Designing a minibinder against a DUF1795 protein

The target is a DUF1795 domain-containing protein from Chlamydiia: MKIVKIVAIAMTSCTLALTMNACKSESKNEKAAPENASNDAVIKNGKVQYSFKADGRKWKVINDDTQEQMKMTQYILEDEQPETVTELFTVTELTDVNITPAEYFSQFITELQKRYTNAKVESKIISQQTNSLLGEWWINGTSPDNTQHEWIRIIKKGNDIAILRYSTMHADKLEQTRKTWESILNDAKLQ

The starting binder has 65 residues: DEEEEEEELDEELDDLEDELQALQEYFRKNPRPKNPEARKEYMEARYKFWMLLAMLLVVILKRKQ

Co-folded model of the target and the binder:
Amino acid sequence: MKIVKIVAIAMTSCTLALTMNACKSESKNEKAAPENASNDAVIKNGKVQYSFKADGRKWKVINDDTQEQMKMTQYILEDEQPETVTELFTVTELTDVNITPAEYFSQFITELQKRYTNAKVESKIISQQTNSLLGEWWINGTSPDNTQHEWIRIIKKGNDIAILRYSTMHADKLEQTRKTWESILNDAKLQ
Amino acid sequence: DEEEEEEELDEELDDLEDELQALQEYFRKNPRPKNPEARKEYMEARYKFWMLLAMLLVVILKRKQ
């Protein structure tokens, strides 16, 4: 399988994970996010604001990718490694797009289901307002690597959209996780 | 102008769909890499998958407008 074509054409910044040369300063910014490593601090990432305070654990940036219309930052727990991740927090900011939260969520689930051919993607809208949606989705696959539960918050302000996603492979703590991460996601803001 | 923009979005959509399909095939063949280098490569591909999906959604939703 060849992935290089895709990285070279559509995602120049995705090549960052493979080459690291042109984007080493961005990697510094990922590590420099420790000024907000305190669980009590509000993180300001572009126009998106959020806090890990309710989770109580330390998180670190593993990817911070900036495109013309899209900024995506991904976090894992400080004591995990990229290759053994069980929980992932992803913050995406889209600029100059005219997309409602409901349109984004509906299409997101549609495209996700196309990629999970051996499992059913189930979803639920937890709450919805004109410019904000909190939802969840999950799968139960045929292997542990395909078991996933996620909460997603989509916020629109003007022509900008923030998407905040918390994913976990831990099925045994979902009720504790729901209370914590719905709180974190509901407190997030798009300025 | 509008027809030309629509053709550009269709081409971009096709390219992104091809990239995502290639990643799907890769994940199907490599669901649990055992050696550390293969596992690192696998996780980097997983992170890229979410980036490409986000780009795809932008293209799809612009195309519908």

The binder's second helix lies across target strands bearing M70, M72 and L94 and a target helix bearing Y104 and F108. Charged target residues, including E83, E111 and R115, border this largely nonpolar site, and the binder's first helix also reaches R115. All structures and binding effects here are computed, not measured. Each mutant is made from, and compared with, the best design so far.

What would you expect from L61->R? Expect much weaker binding. Binder L61, late in the second helix, rests against target I99, E103, Y104 and Q107. With arginine there is no reliable pose, perhaps because a long, charged side chain suits this partly nonpolar patch poorly.

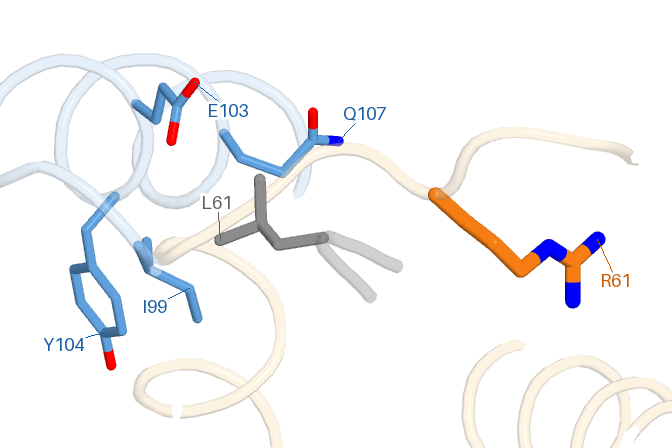
L61->R laid onto the earlier pose, with the old side chain gray, the new one orange, and target I99, E103, Y104 and Q107 blue. The close-ups each come from a single predicted structure, whose polar contacts are dashed; the text goes by what most predictions agree on, which may be fewer bonds.

Do E25->D and L52->I make a weaker binder? No, the prediction is about equivalent, and neither is kept. Binder position 25, in the first helix, has no lasting contact either way. In the second helix, position 52 trades target I6 and M11 for the similarly nonpolar V7.

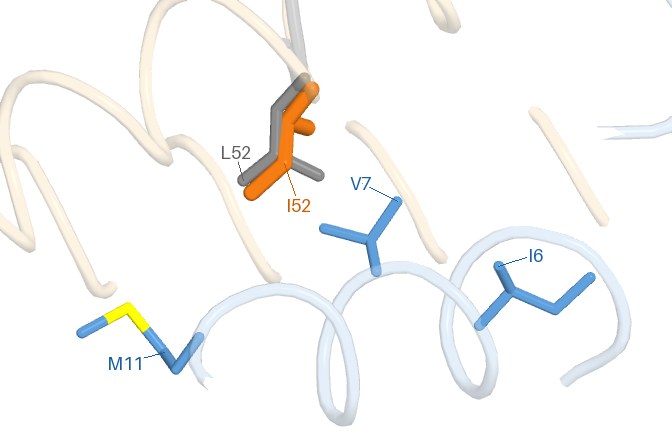
L52->I with target I6, V7 and M11.

Is N30->I deleterious to binding? No, it is predicted to help, and it is carried forward. Neither side chain at this loop position steadily touches the target, so the benefit seems indirect. The pose shifts, binder Q24 gains a hydrogen bond to the backbone of target R115, and binder K48 meets target M11.

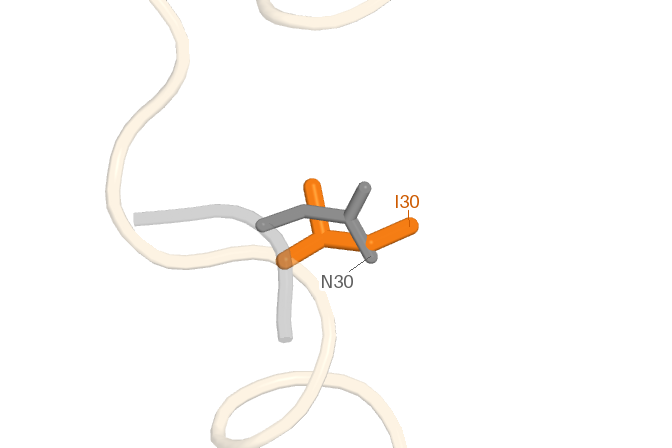
N30->I, with no target residue close enough to draw.

Is binding lower or higher after L20->E? Lower, by prediction. Binder L20, in the first helix, only grazes target R115, and glutamate finds no steady partner despite its complementary charge. Binder E17 and Q24 lose their salt bridge and hydrogen bond to R115, which may explain the decline.

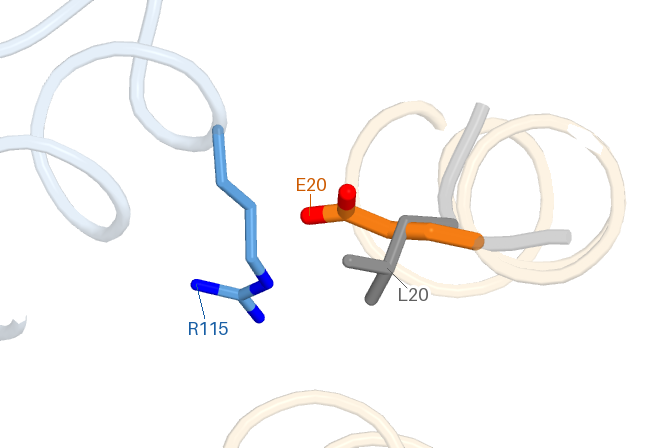
L20->E with target R115.

What would you expect from L20->E together with A54->V? Expect much weaker binding. In the second helix, valine presses against target M70, M72 and L94, where alanine makes little contact. However, the pose shifts and the same bonds to target R115 disappear. The extra packing apparently cannot rescue the glutamate.

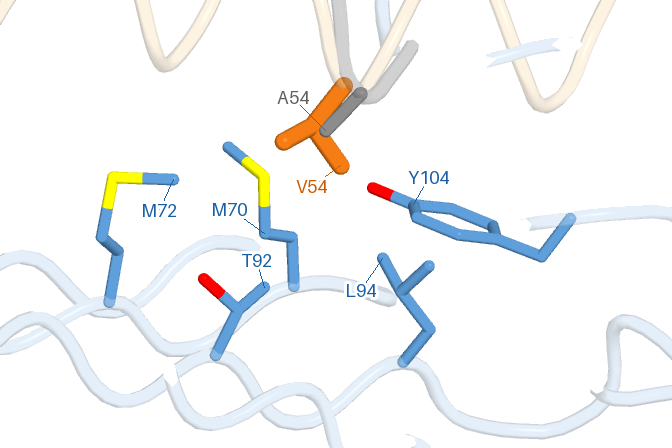
A54->V with target M70, M72, L94 and Y104.

Might K40->R and M43->F weaken the binder? Predicted binding is stronger, in fact, and both second-helix replacements are carried forward. Binder K40 only brushes target E83, whereas arginine forms a salt bridge with it and leans on target P82. Binder M43 touches target V85, while phenylalanine also reaches I62, I76, P82 and L88, a nonpolar patch suited to a ring. Either replacement, or both, could supply the gain.

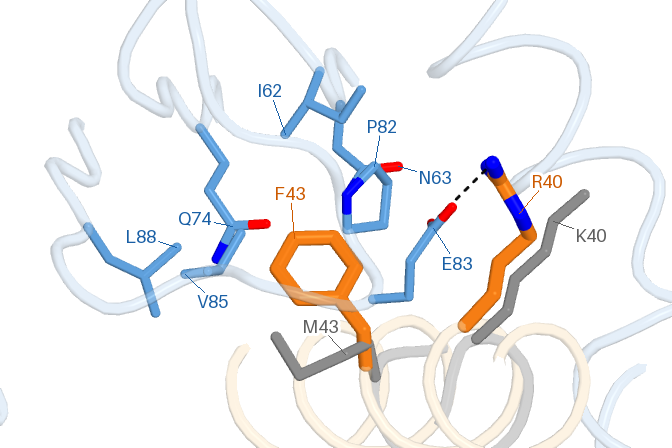
K40->R and M43->F with target I62, P82, E83, V85 and L88.

Is A54->V deleterious by itself? No, it is computed to be neutral in the current design, so alanine stays. Valine again settles against target M70, M72 and L94, showing that added contact need not improve a design.

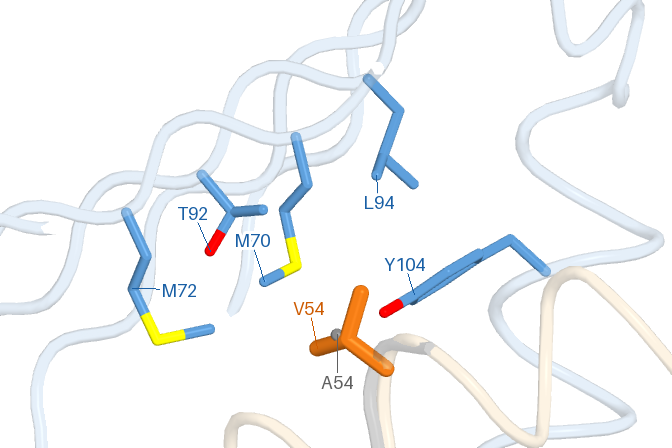
A54->V among target M70, M72, T92, L94 and Y104.

Is binding lower or higher after Q24->D and L57->V? Neither: the prediction is essentially the same, and the pair is set aside. In the first helix, position 24 exchanges its hydrogen bond to the backbone of target R115 for a salt bridge with that residue. In the second, the smaller valine loses target E111 but retains Y104, Q107 and F108.

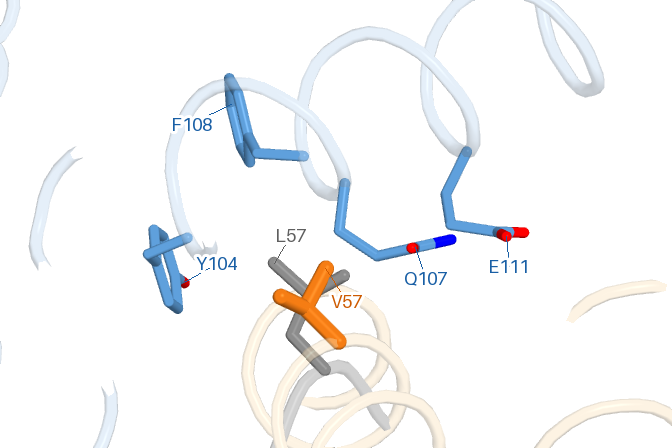
L57->V with target Y104, Q107, F108 and E111.

What would you expect from Y47->F with L57->Y? Expect far weaker binding, with no dependable pose. Binder Y47, in the second helix, hydrogen-bonds to target D65 and the backbone of M72, and phenylalanine lacks its hydroxyl. Tyrosine at 57 adds bulk beside target Y104 and F108. Either change could be responsible.

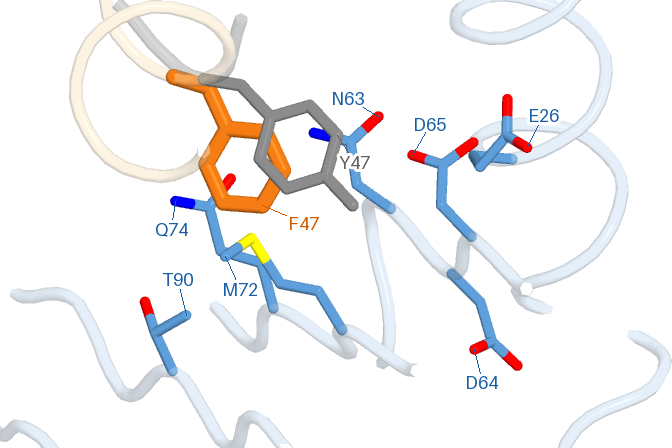
Y47->F laid onto the earlier pose, with target N63, D65, M72 and Q74.

Do Q24->D and W50->Q make a weaker binder? Yes, by prediction. Aspartate again pairs with target R115. Binder W50, midway along the second helix, lies against target F108, L112, W137 and R165, whereas glutamine touches M72 in a shifted pose. Losing the broad ring is a plausible cause, though W50->Q is not tested alone.

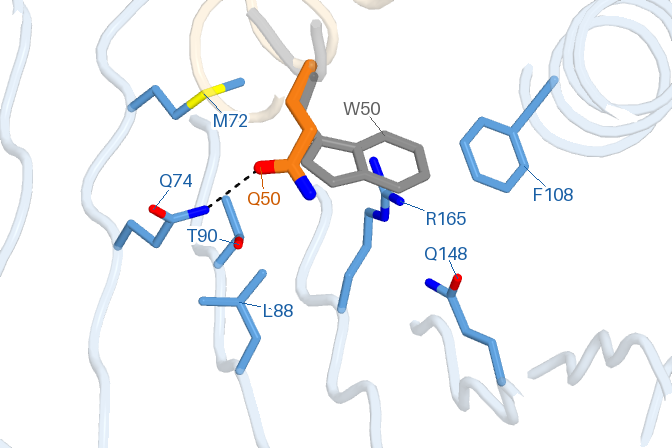
W50->Q with target M72, F108 and R165.

Are R39->K and K48->L deleterious? No, this second-helix pair is modelled as neutral and is not kept. Lysine at 39 stays against target E83 but loses the hydrogen bond to its backbone. Position 48 goes from skimming target V7 to nonpolar contact with M11.

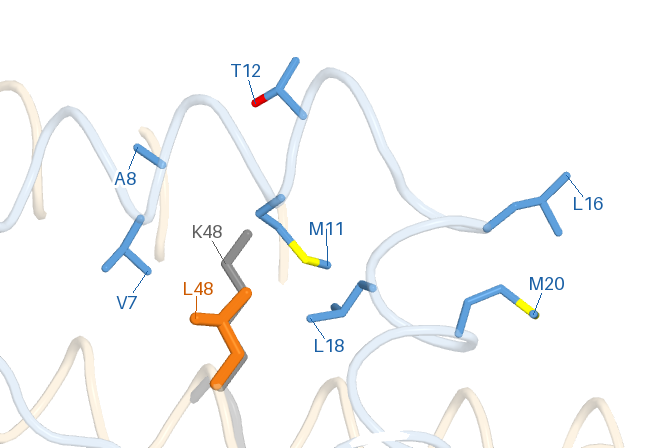
K48->L with target V7 and M11.

Is binding lower or higher after E44->V and F49->L? Much lower, the prediction says. Both sit in the second helix. The ring of binder F49 lies against target R115, a contact leucine does not maintain. Position 44 has no steady partner before or after, so contacts leave its role unexplained.

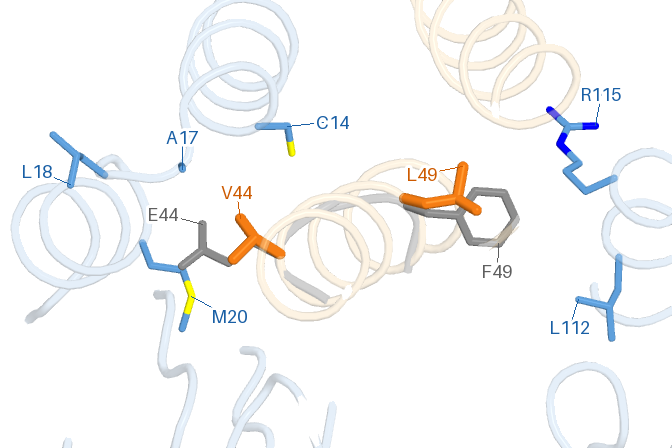
E44->V and F49->L with target C14, L18, L112 and R115.

What would you expect from L57->Y alone? Expect much weaker binding. Tyrosine hydrogen-bonds to the backbone of target F108 but loses leucine's packing against F108 and E111. The pose shifts, breaking the salt bridge from binder E17 to target R115 and the hydrogen bond from binder Y47 to target M72. Since valine is tolerated here, tyrosine is probably too bulky.

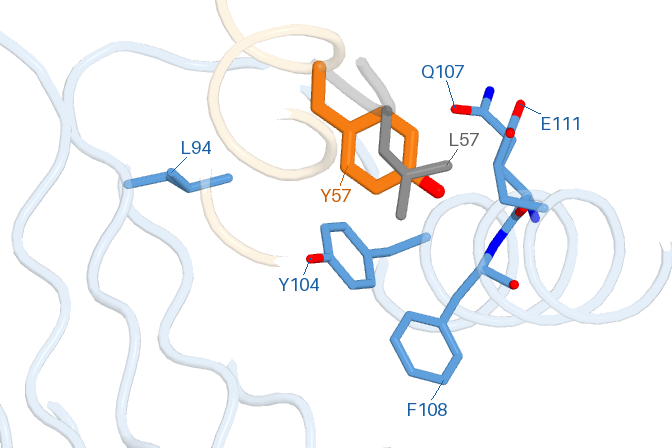
L57->Y with target Y104, Q107, F108 and E111.

Does F49->L alone weaken the binder? Yes, predicted binding is weaker. The contact with target R115 disappears again, suggesting that a flat ring suits arginine better than a branched side chain does. The decline is smaller than with E44->V included, so that replacement probably adds a cost.

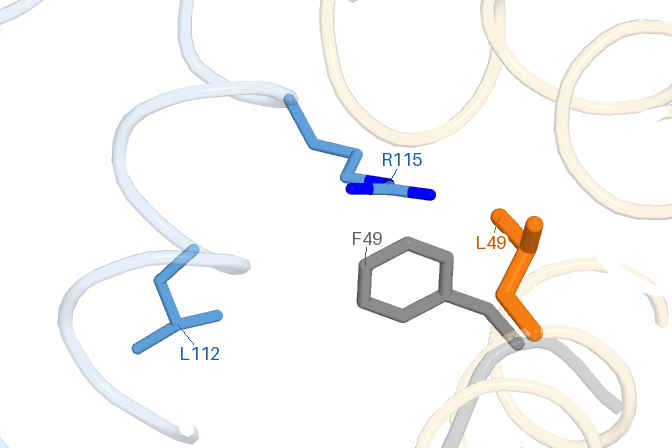
F49->L with target L112 and R115.

Is Q65->R deleterious? No, it is predicted to be neutral, and glutamine stays. At the binder's C-terminus, arginine preserves the hydrogen bond to the backbone of target N98 and adds a salt bridge with target E103. The pose shifts and binder L61 leaves target Y104, possibly cancelling any benefit.

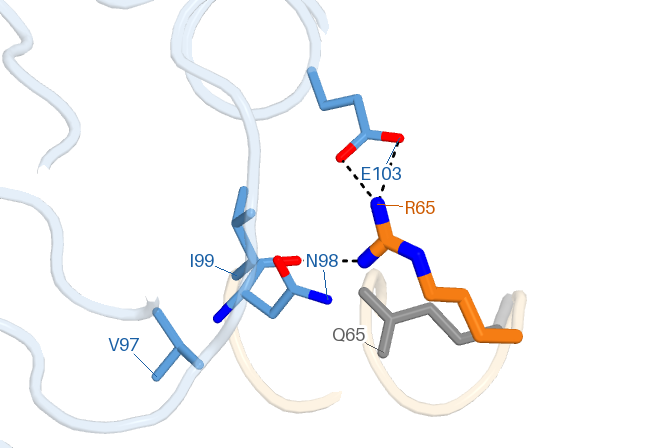
Q65->R with target N98 and E103.

Is binding lower or higher after D15->E and Y26->R? It is computed to be lower. Neither first-helix position has a steady target contact beforehand, and afterwards binder E15 merely grazes target V4. The contacts do not explain this result.

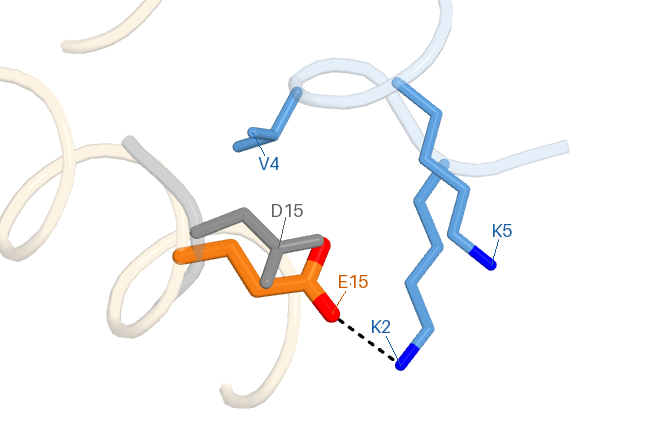
D15->E with target K2, V4 and K5.

What would you expect from E19->K? Expect roughly unchanged binding. Binder E19, in the first helix, has no lasting contact in the best design so far. Lysine reaches target V7 and M11, presumably through its hydrocarbon stem, but is not retained.

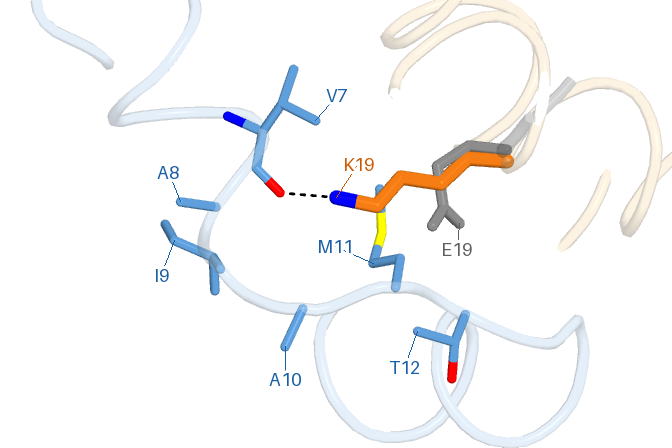
E19->K with target V7 and M11.

The best design overall carries N30->I, K40->R and M43->F, and is predicted to bind far better than the start: DEEEEEEELDEELDDLEDELQALQEYFRKIPRPKNPEARREYFEARYKFWMLLAMLLVVILKRKQ

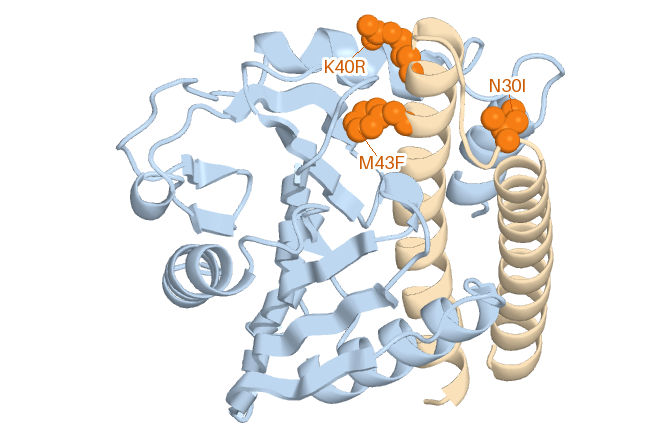
The final complex, with the target pale blue, the binder pale orange and the replaced side chains as orange spheres.

The predictions favor a binder whose second helix presents a broad nonpolar face. Binder F43 covers the patch around target I62 and V85, while its companion R40 pairs with target E83. Binder Y47 offers hydrogen bonds to target D65 and M72, binder W50 spreads a large ring against target F108 and W137, and binder F49 sets a ring against target R115. Moderately sized aliphatic side chains suit binder positions 57 and 61, beside target Y104. Elsewhere in the binder, the predictions favor isoleucine at 30 and leucine at 20, with E17 and Q24 holding target R115.

They disfavor arginine at binder position 61, tyrosine at 57, glutamate at 20 and leucine at 49. Paired replacements also suggest caution about removing binder W50, E44, D15 or Y26. Extra contacts at binder positions 19, 54 and 65 bring no predicted gain, so preserving the central packing appears to matter more than simply adding contacts.